Our target is a TraR/DksA family transcriptional regulator from Microbacterium: MTEDDPPEIQPIADRFAPNWPPIIEVSSGWFALLVELDQILASLAPDYNVQQIKSKFGSLSFHASPSEDPYDYNEEFQQAIRAVEWRSIETCEECGAPAKQYVIRMWVMTLCDQHFQEAIDVDPDVP

We begin with this 84-residue minibinder: SNVTEAELAELLRLFDRAEELRIGLKKQFHEHKHQMPPAVQELTKQFIDALTAYILSDETDIPKSARLVRESEEFLAELRREYN

Predicted complex (target, then binder):
């Protein structure tokens, strides 16, 4: 159990379905997005459950079901997830500031200019 | 893993497309399942299951992933022609 998880994301960790490890695999810059999304999803489907939450190619990947039926579809539920995933590509993974996607060492991350510079920490005078 | 920049771009495209297809298939199923014969319902579920497994995986086999995406596109297009 990490001391890094804020208490506000614990309700989301509690929603993981039994067959899924309850691990939120995103950096803290996206925690506010997760808190907002949880509030919306809980209002739409109070018993919703989660299969996976992670960063995938610089975007939040949030997989959840409105009920125990894996083929169930709720338009508003799906739209809420998609909207937050869309916002994540403009939100720094590390700090939550306005950001954009960068390719770094053959990977994609969404970072603000400060955290992008830290990630590429290479002397610009060396060709 | 060590993938080329071109391979990474294709993996991104395939994952994004797979998510769109999965959502589209679930919407078709929800809206039209009462009109679908049982075999079509089952096949729709099988495509949804395959896309879900792919999306939740760390799959890097591009030909395998591309085949799933193409077959799912063809199936969704057929459902739309039949029921929309």
């Amino acid at each position: 159990m990490t001391e890094d998880d804020p208490p506000e994301i614990q309700p989301i960790a509690d929603r993981f379905a039994p067959n899924w490890p309850p691990i939120i695999e995103v950096s803290s810059g996206w925690f506010a997005l997760l808190v907002e999304l949880d509030q919306i999803l809980a209002s739409l489907a109070p018993d919703y459950n989660v299969q996976q939450i992670k960063s995938k190619f610089g975007s939040l990947s949030f997989h959840a079901s409105p009920s125990e039926d894996p083929y169930d579809y709720n338009e508003e539920f799906q739209q809420a997830i998609r909207a937050v995933e869309w916002r994540s590509i403009e939100t720094c993974e590390e700090c939550g500031a306005p950001a954009k996607q960068y390719v770094i060492r053959m990977w994609v991350m969404t970072l603000c200019d400060q955290h992008f510079q830290e990630a590429i920490d290479v002397d610009p005078d060396v060709p | 893993s060590n993938v080329t920049e071109a391979e990474l771009a294709e993996l991104l495209r395939l994952f994004d497309r797979a998510e769109e297809l999965r959502i589209g298939l679930k919407k078709q199923f929800h809206e039209h399942k009462h009109q679908m014969p049982p075999a079509v319902q089952e096949l729709t579920k099988q495509f949804i299951d395959a896309l879900t497994a792919y999306i939740l995986s760390d799959e890097t086999d591009i030909p395998k992933s591309a085949r799933l995406v193409r077959e799912s596109e063809e199936f969704l297009a057929e459902l739309r022609r039949e029921y929309n």

Let's walk along the site. The binder's first helix runs from the target's F57 and M106, past Q78 and R82, to a loop carrying Y71 and Y73. Its second helix also meets Y71 and, with the loop that follows, reaches the target's strands around Q52, K56 and H63.

No experiments stand behind these structures or outcomes; all are computed predictions. We compare each variant with the baseline, meaning the best design so far.

## Variant 1: L8F+K27F

With L8F+K27F applied, predicted binding to the target is reduced. Both mutations sit in the first helix. F8 keeps the leucine's contact with target F57 but trades M106 for V108, while F27 rests against target Y73, as the lysine does. Binder K26 also gains a hydrogen bond to the backbone of target D72. These contacts don't explain the drop, and we can't assign it to either mutation. We keep the starting design.

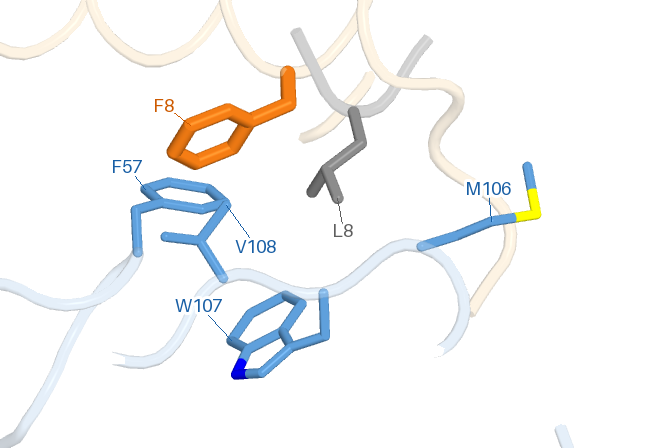
L8F is shown with the old side chain in gray, the new one in orange, and target F57, M106, W107 and V108 in blue. These views use one predicted model apiece and draw its polar contacts as dashes; the discussion ignores those that don't recur across predictions.

## Variant 2: I23R+K26R

If we edit the binder by I23R+K26R, it is expected to bind less strongly. I23 lies against target Q78, whereas R23 meets target R82, bringing two positive charges together. Position 26 leaves target Y71 for Y73 and a hydrogen bond to the D72 backbone. Repulsion and the lost Y71 contact are both plausible costs, and neither mutation is kept.

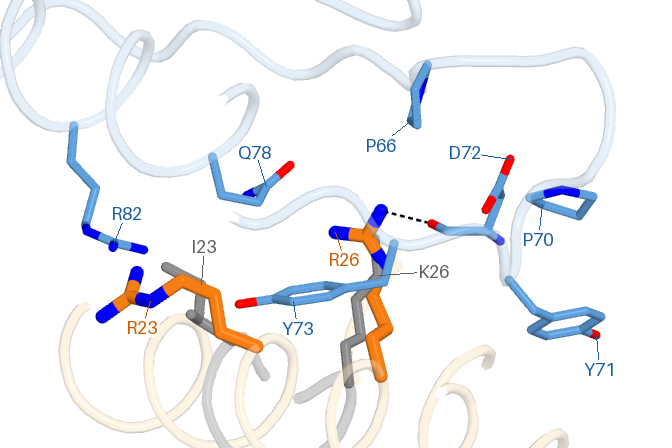
I23R+K26R is shown with target residues including Y71, D72, Y73, Q78 and R82.

## Variant 3: F15L+K26L

The F15L+K26L pair enhances predicted affinity for the target. L15 touches target K56 and F57, just as the phenylalanine does. At 26, the lysine touches only target Y71, but leucine reaches both Y71 and Y73, a natural setting for a nonpolar side chain. Elsewhere, binder N2 meets target M106, and binder D16 forms a salt bridge with target R82. This comparison alone can't divide the credit. Both mutations enter the baseline.

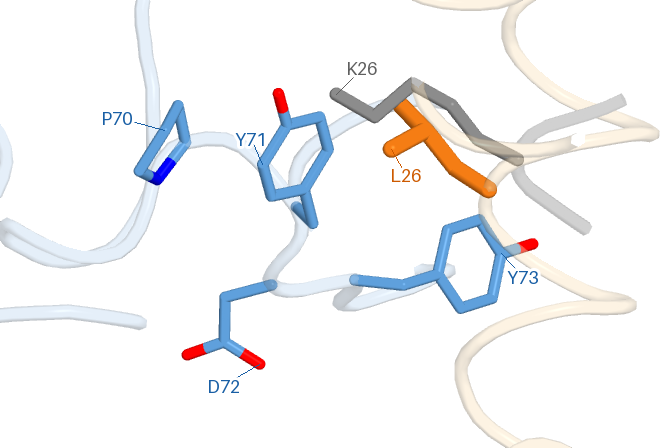
K26L is shown beside target P70, Y71, D72 and Y73.

## Variant 4: L12S

With L12S applied, modelled binding is enhanced. Leucine and the smaller, polar serine both touch target F57 from the first helix. Nearby, binder L8 shifts from target V108 to M106, while the N2 contact and D16 salt bridge we just saw disappear. The helix may settle a little differently, but the contacts offer no clear reason for the gain. We carry S12 forward.

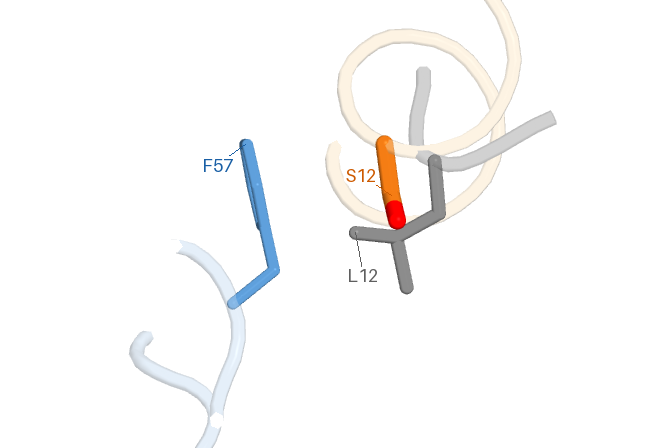
L12S is shown next to target F57.

## Variant 5: I55D

If we introduce I55D, the binder is predicted to bind about as strongly. This second-helix position keeps its backbone hydrogen bond to target K56, and aspartate swaps packing against target H63 for a hydrogen bond to it. The D16 salt bridge returns, among other new contacts, while binder L15 loses target K56. Gains and losses may cancel, and the baseline keeps I55.

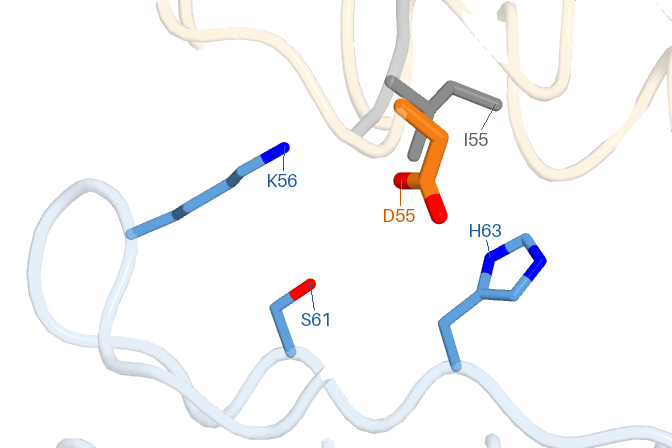
I55D is shown with target K56, S61 and H63.

## Variant 6: L8G

The L8G mutation greatly reduces predicted affinity. In the baseline, L8 sits against target M106, near the start of the binder's first helix. Glycine has no side chain to offer and only grazes target F57. We probably pay twice, losing nonpolar packing and putting a very flexible residue into a helix. L8 stays.

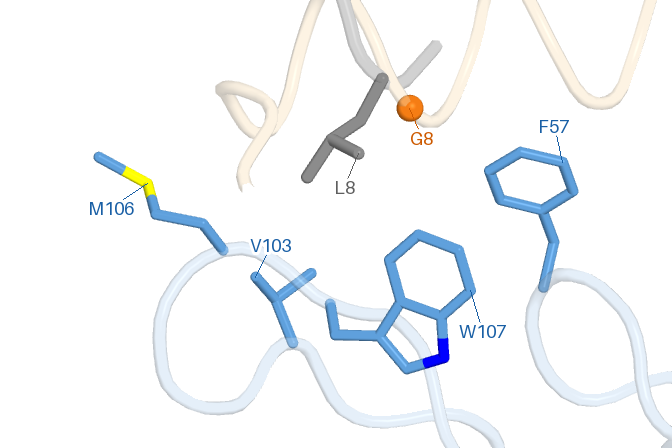
L8G is shown among target F57, V103, M106 and W107.

## Variant 7: L15Y

With L15Y applied, computed binding is roughly maintained. Tyrosine lies against target K56 and F57, as leucine does, and binder S57 gains a backbone hydrogen bond to K56. Phenylalanine, leucine and tyrosine all find the same partners here, which suggests some freedom in side-chain shape. We stay with L15.

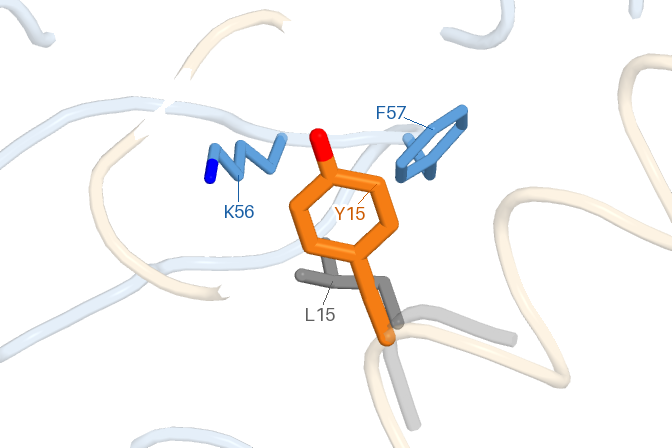
L15Y is shown beside target K56 and F57.

## Variant 8: D49F

If the binder carries D49F, it is expected to bind far less strongly. From the second helix, D49 both presses against target Y71 and hydrogen-bonds to it. You might think one aromatic ring would welcome another, but phenylalanine cannot make that bond and hardly reaches the tyrosine. This spot appears to need a compact polar partner, so we keep D49.

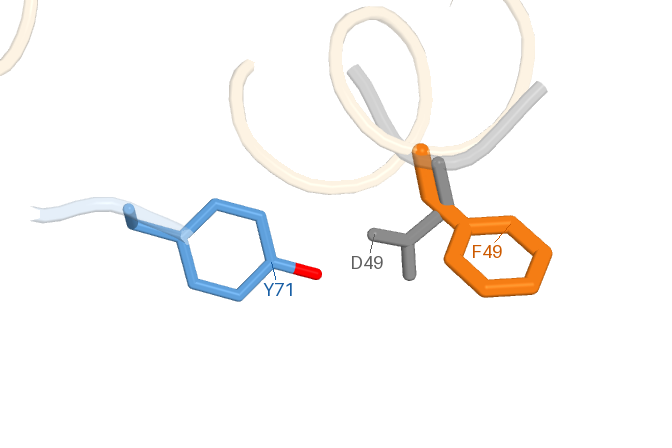
D49F is shown with target Y71.

## Variant 9: S12M

The S12M mutation is about neutral for predicted affinity. Methionine keeps the serine's contact with target F57 and extends to V108, with no clear benefit. Notice that both serine and the long methionine are acceptable, so small size alone can't explain serine's advantage over leucine. S12 remains.

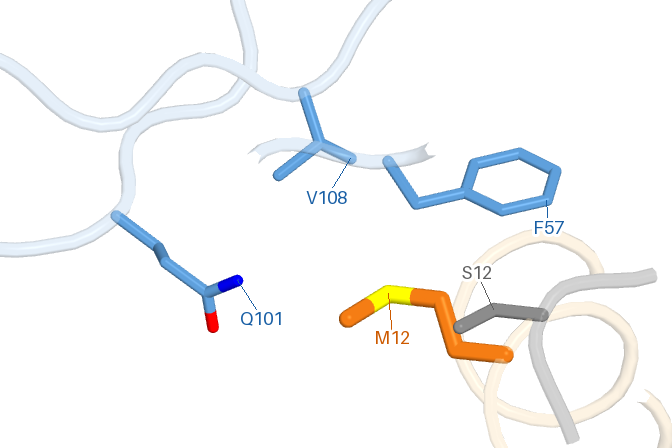
S12M is shown with target F57, Q101 and V108.

## Variant 10: L26K

With L26K applied, predicted binding is reduced. The restored lysine touches target Y71 and Y73, like the leucine, and even adds a hydrogen bond to the D72 backbone. Perhaps that bond doesn't repay the cost of partly shielding a charge from water. Because this reversal isolates position 26, it suggests that K26L contributes to the gain in variant 3. We keep L26.

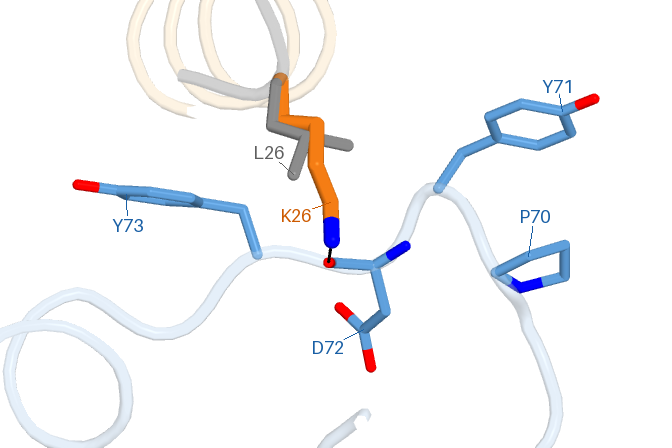
L26K is shown alongside target P70, Y71, D72 and Y73.

## Variant 11: L26Y

If we make L26Y, the binder is predicted to bind much less strongly. Tyrosine retains the contacts with target Y71 and Y73 and hydrogen-bonds to the P70 backbone, while binder E19 gains a hydrogen bond to target H63. The contacts alone don't account for so large a loss. A bulky, rigid ring with a polar tip may simply fit this loop less well than leucine, which stays.

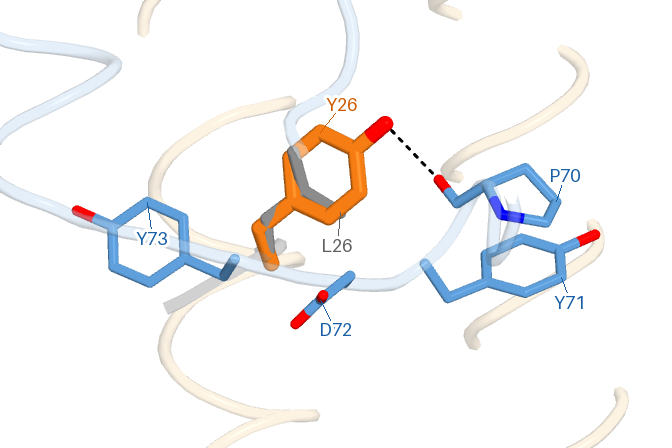
L26Y is shown with the target loop from P70 to Y73.

## Variant 12: L26N+K45W

The L26N+K45W pair sharply reduces predicted affinity. In the baseline, L26 and K45 both touch target Y71, one from each helix. The variant can't be placed reliably on the target, so we have no new contacts to interpret. A short polar residue at 26 could lose packing, and tryptophan at 45 could crowd the loop, but those are guesses. Neither is kept.

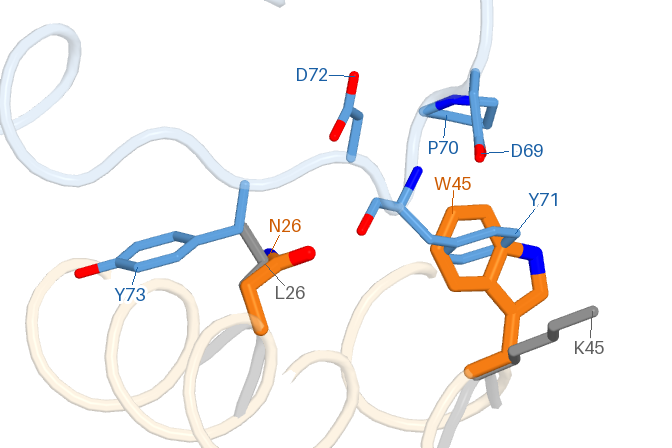
L26N+K45W is laid onto the baseline's pose, with target D69, P70, Y71, D72 and Y73.

## Variant 13: E19V

With E19V applied, modelled binding is enhanced. Midway along the first helix, E19 sits close to target E85, negative beside negative. Valine removes that pairing and rests against target R82. Binder D16 regains its salt bridge to R82, L8 reaches target V108, and binder R22 takes over from I55 in touching target H63. Relief of repulsion is a likely reason, perhaps helped by the new packing. V19 joins the baseline.

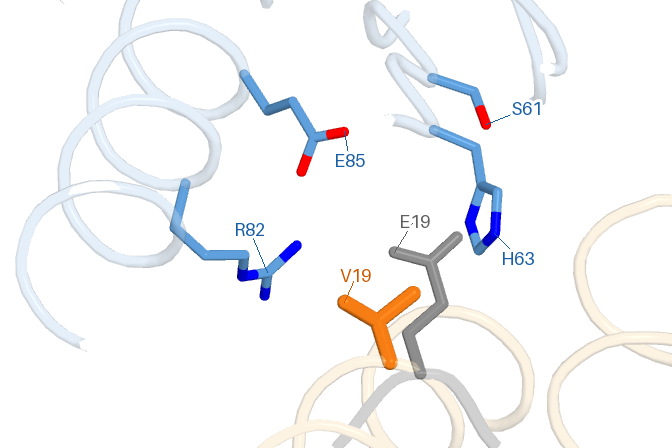
E19V is shown among target S61, H63, R82 and E85.

## Variant 14: R22E

If we edit the binder by R22E, it is expected to bind more strongly. One turn along from V19, the arginine simply leans on target H63. Glutamate keeps that contact and adds a hydrogen bond. A carboxylate is a good acceptor for a histidine ring's NH, which plausibly explains the gain. We carry E22 forward.

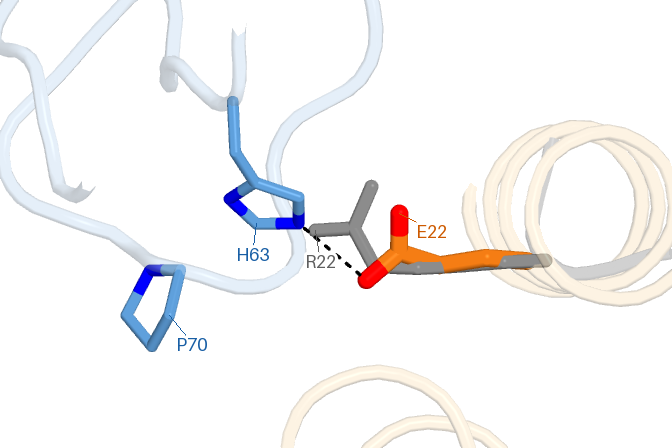
R22E is shown with target H63 and P70.

## Variant 15: H30K+H34P

The H30K+H34P pair leaves predicted affinity about where it is. Toward the end of the first helix, K30 keeps the histidine's contact with target Y73 and adds a salt bridge to D72. Position 34 has no lasting contact with the target either way. The bridge may be worth little, or proline may offset it by disturbing the helix. The baseline is unchanged.

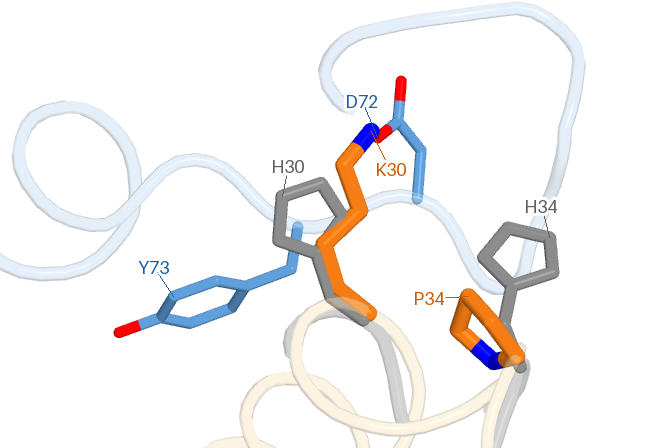
H30K+H34P is shown with target D72 and Y73.

## Variant 16: E5I

With E5I applied, computed binding is essentially maintained. At the other end of that helix, E5 lies against target V103. Isoleucine sounds like a better partner for a valine, yet it only brushes it. This contact probably contributes little, and we keep E5.

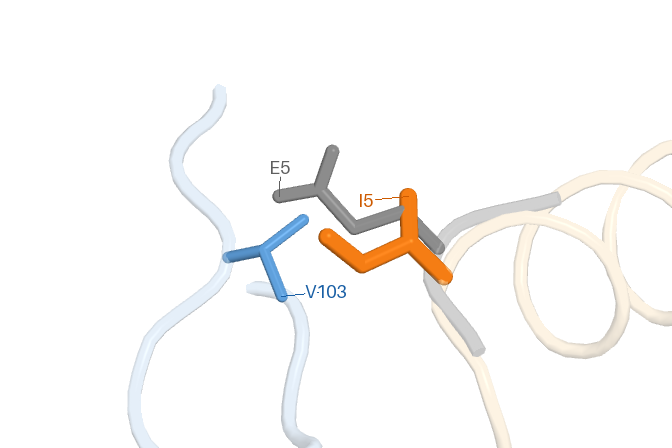
E5I is shown next to target V103.

## Variant 17: L11I+K27Y

If the binder carries L11I+K27Y, it is predicted to bind less strongly. Position 11 touches target F57 with either side chain. Y27 keeps the contact with target Y73 but loses the lysine's salt bridge to E75, and binder E20 stops packing against target R82. The lost bridge is a reasonable suspect, although isoleucine also suits a helix less well than leucine, and we can't separate the two. Neither mutation is kept.

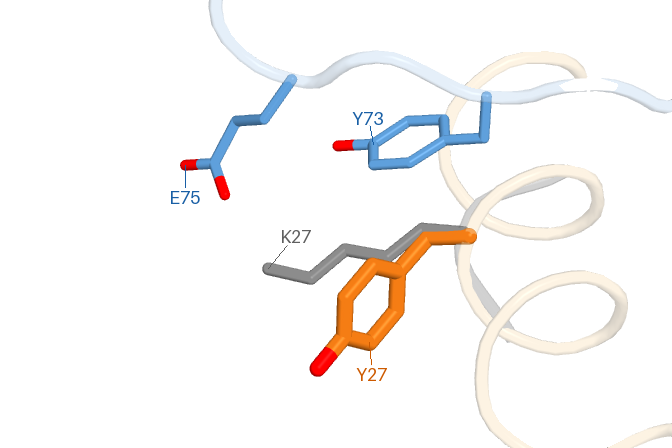
K27Y is shown beside target Y73 and E75.

## What this target wants

The best design overall carries L12S+F15L+E19V+R22E+K26L. It is predicted to bind far better than the start, with a confidently modelled interface.

Here is its sequence: SNVTEAELAELSRLLDRAVELEIGLLKQFHEHKHQMPPAVQELTKQFIDALTAYILSDETDIPKSARLVRESEEFLAELRREYN

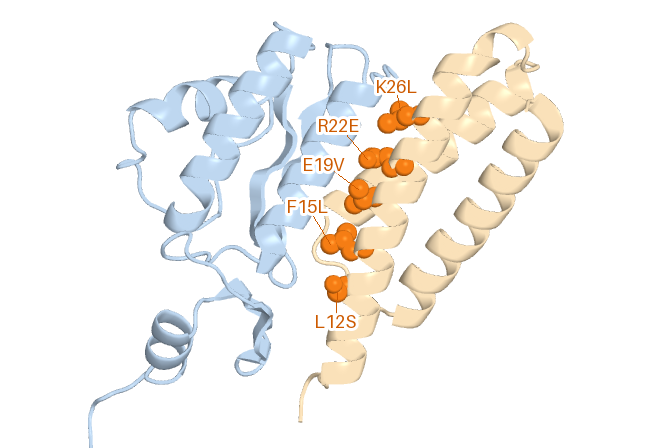
The whole final complex shows the target in pale blue and the binder in pale orange, with side chains that differ from the start as orange spheres.

So what should you take away? At the target's Y71 and Y73 loop, the predictions favor a medium-sized nonpolar leucine at binder position 26 and a hydrogen-bonding aspartate at 49. Around target F57, M106 and V108, they favor keeping leucine at 8. Its neighbors have more latitude, with serine or methionine preferred over leucine at 12, and leucine or tyrosine serving at 15.

In the middle, they favor an uncharged valine at 19, near target R82 and E85, and a hydrogen-bond acceptor at 22 for target H63. The modelled interface also holds salt bridges from binder D16 and E20 to target R82, from K27 to target E75, and from D58 to target K54. Binder residues 55 to 57 add backbone hydrogen bonds with the target's strands.

The predictions most clearly disfavor glycine at 8, phenylalanine at 49 and tyrosine at 26, with a smaller penalty for lysine at 26. Arginine at 23, aromatics at 27 and tryptophan at 45 deserve caution, though we see them only alongside other mutations. In general, the predictions favor keeping like charges apart and, at the tyrosine loop, preserving the leucine's nonpolar fit over adding a hydrogen bond to the target's backbone.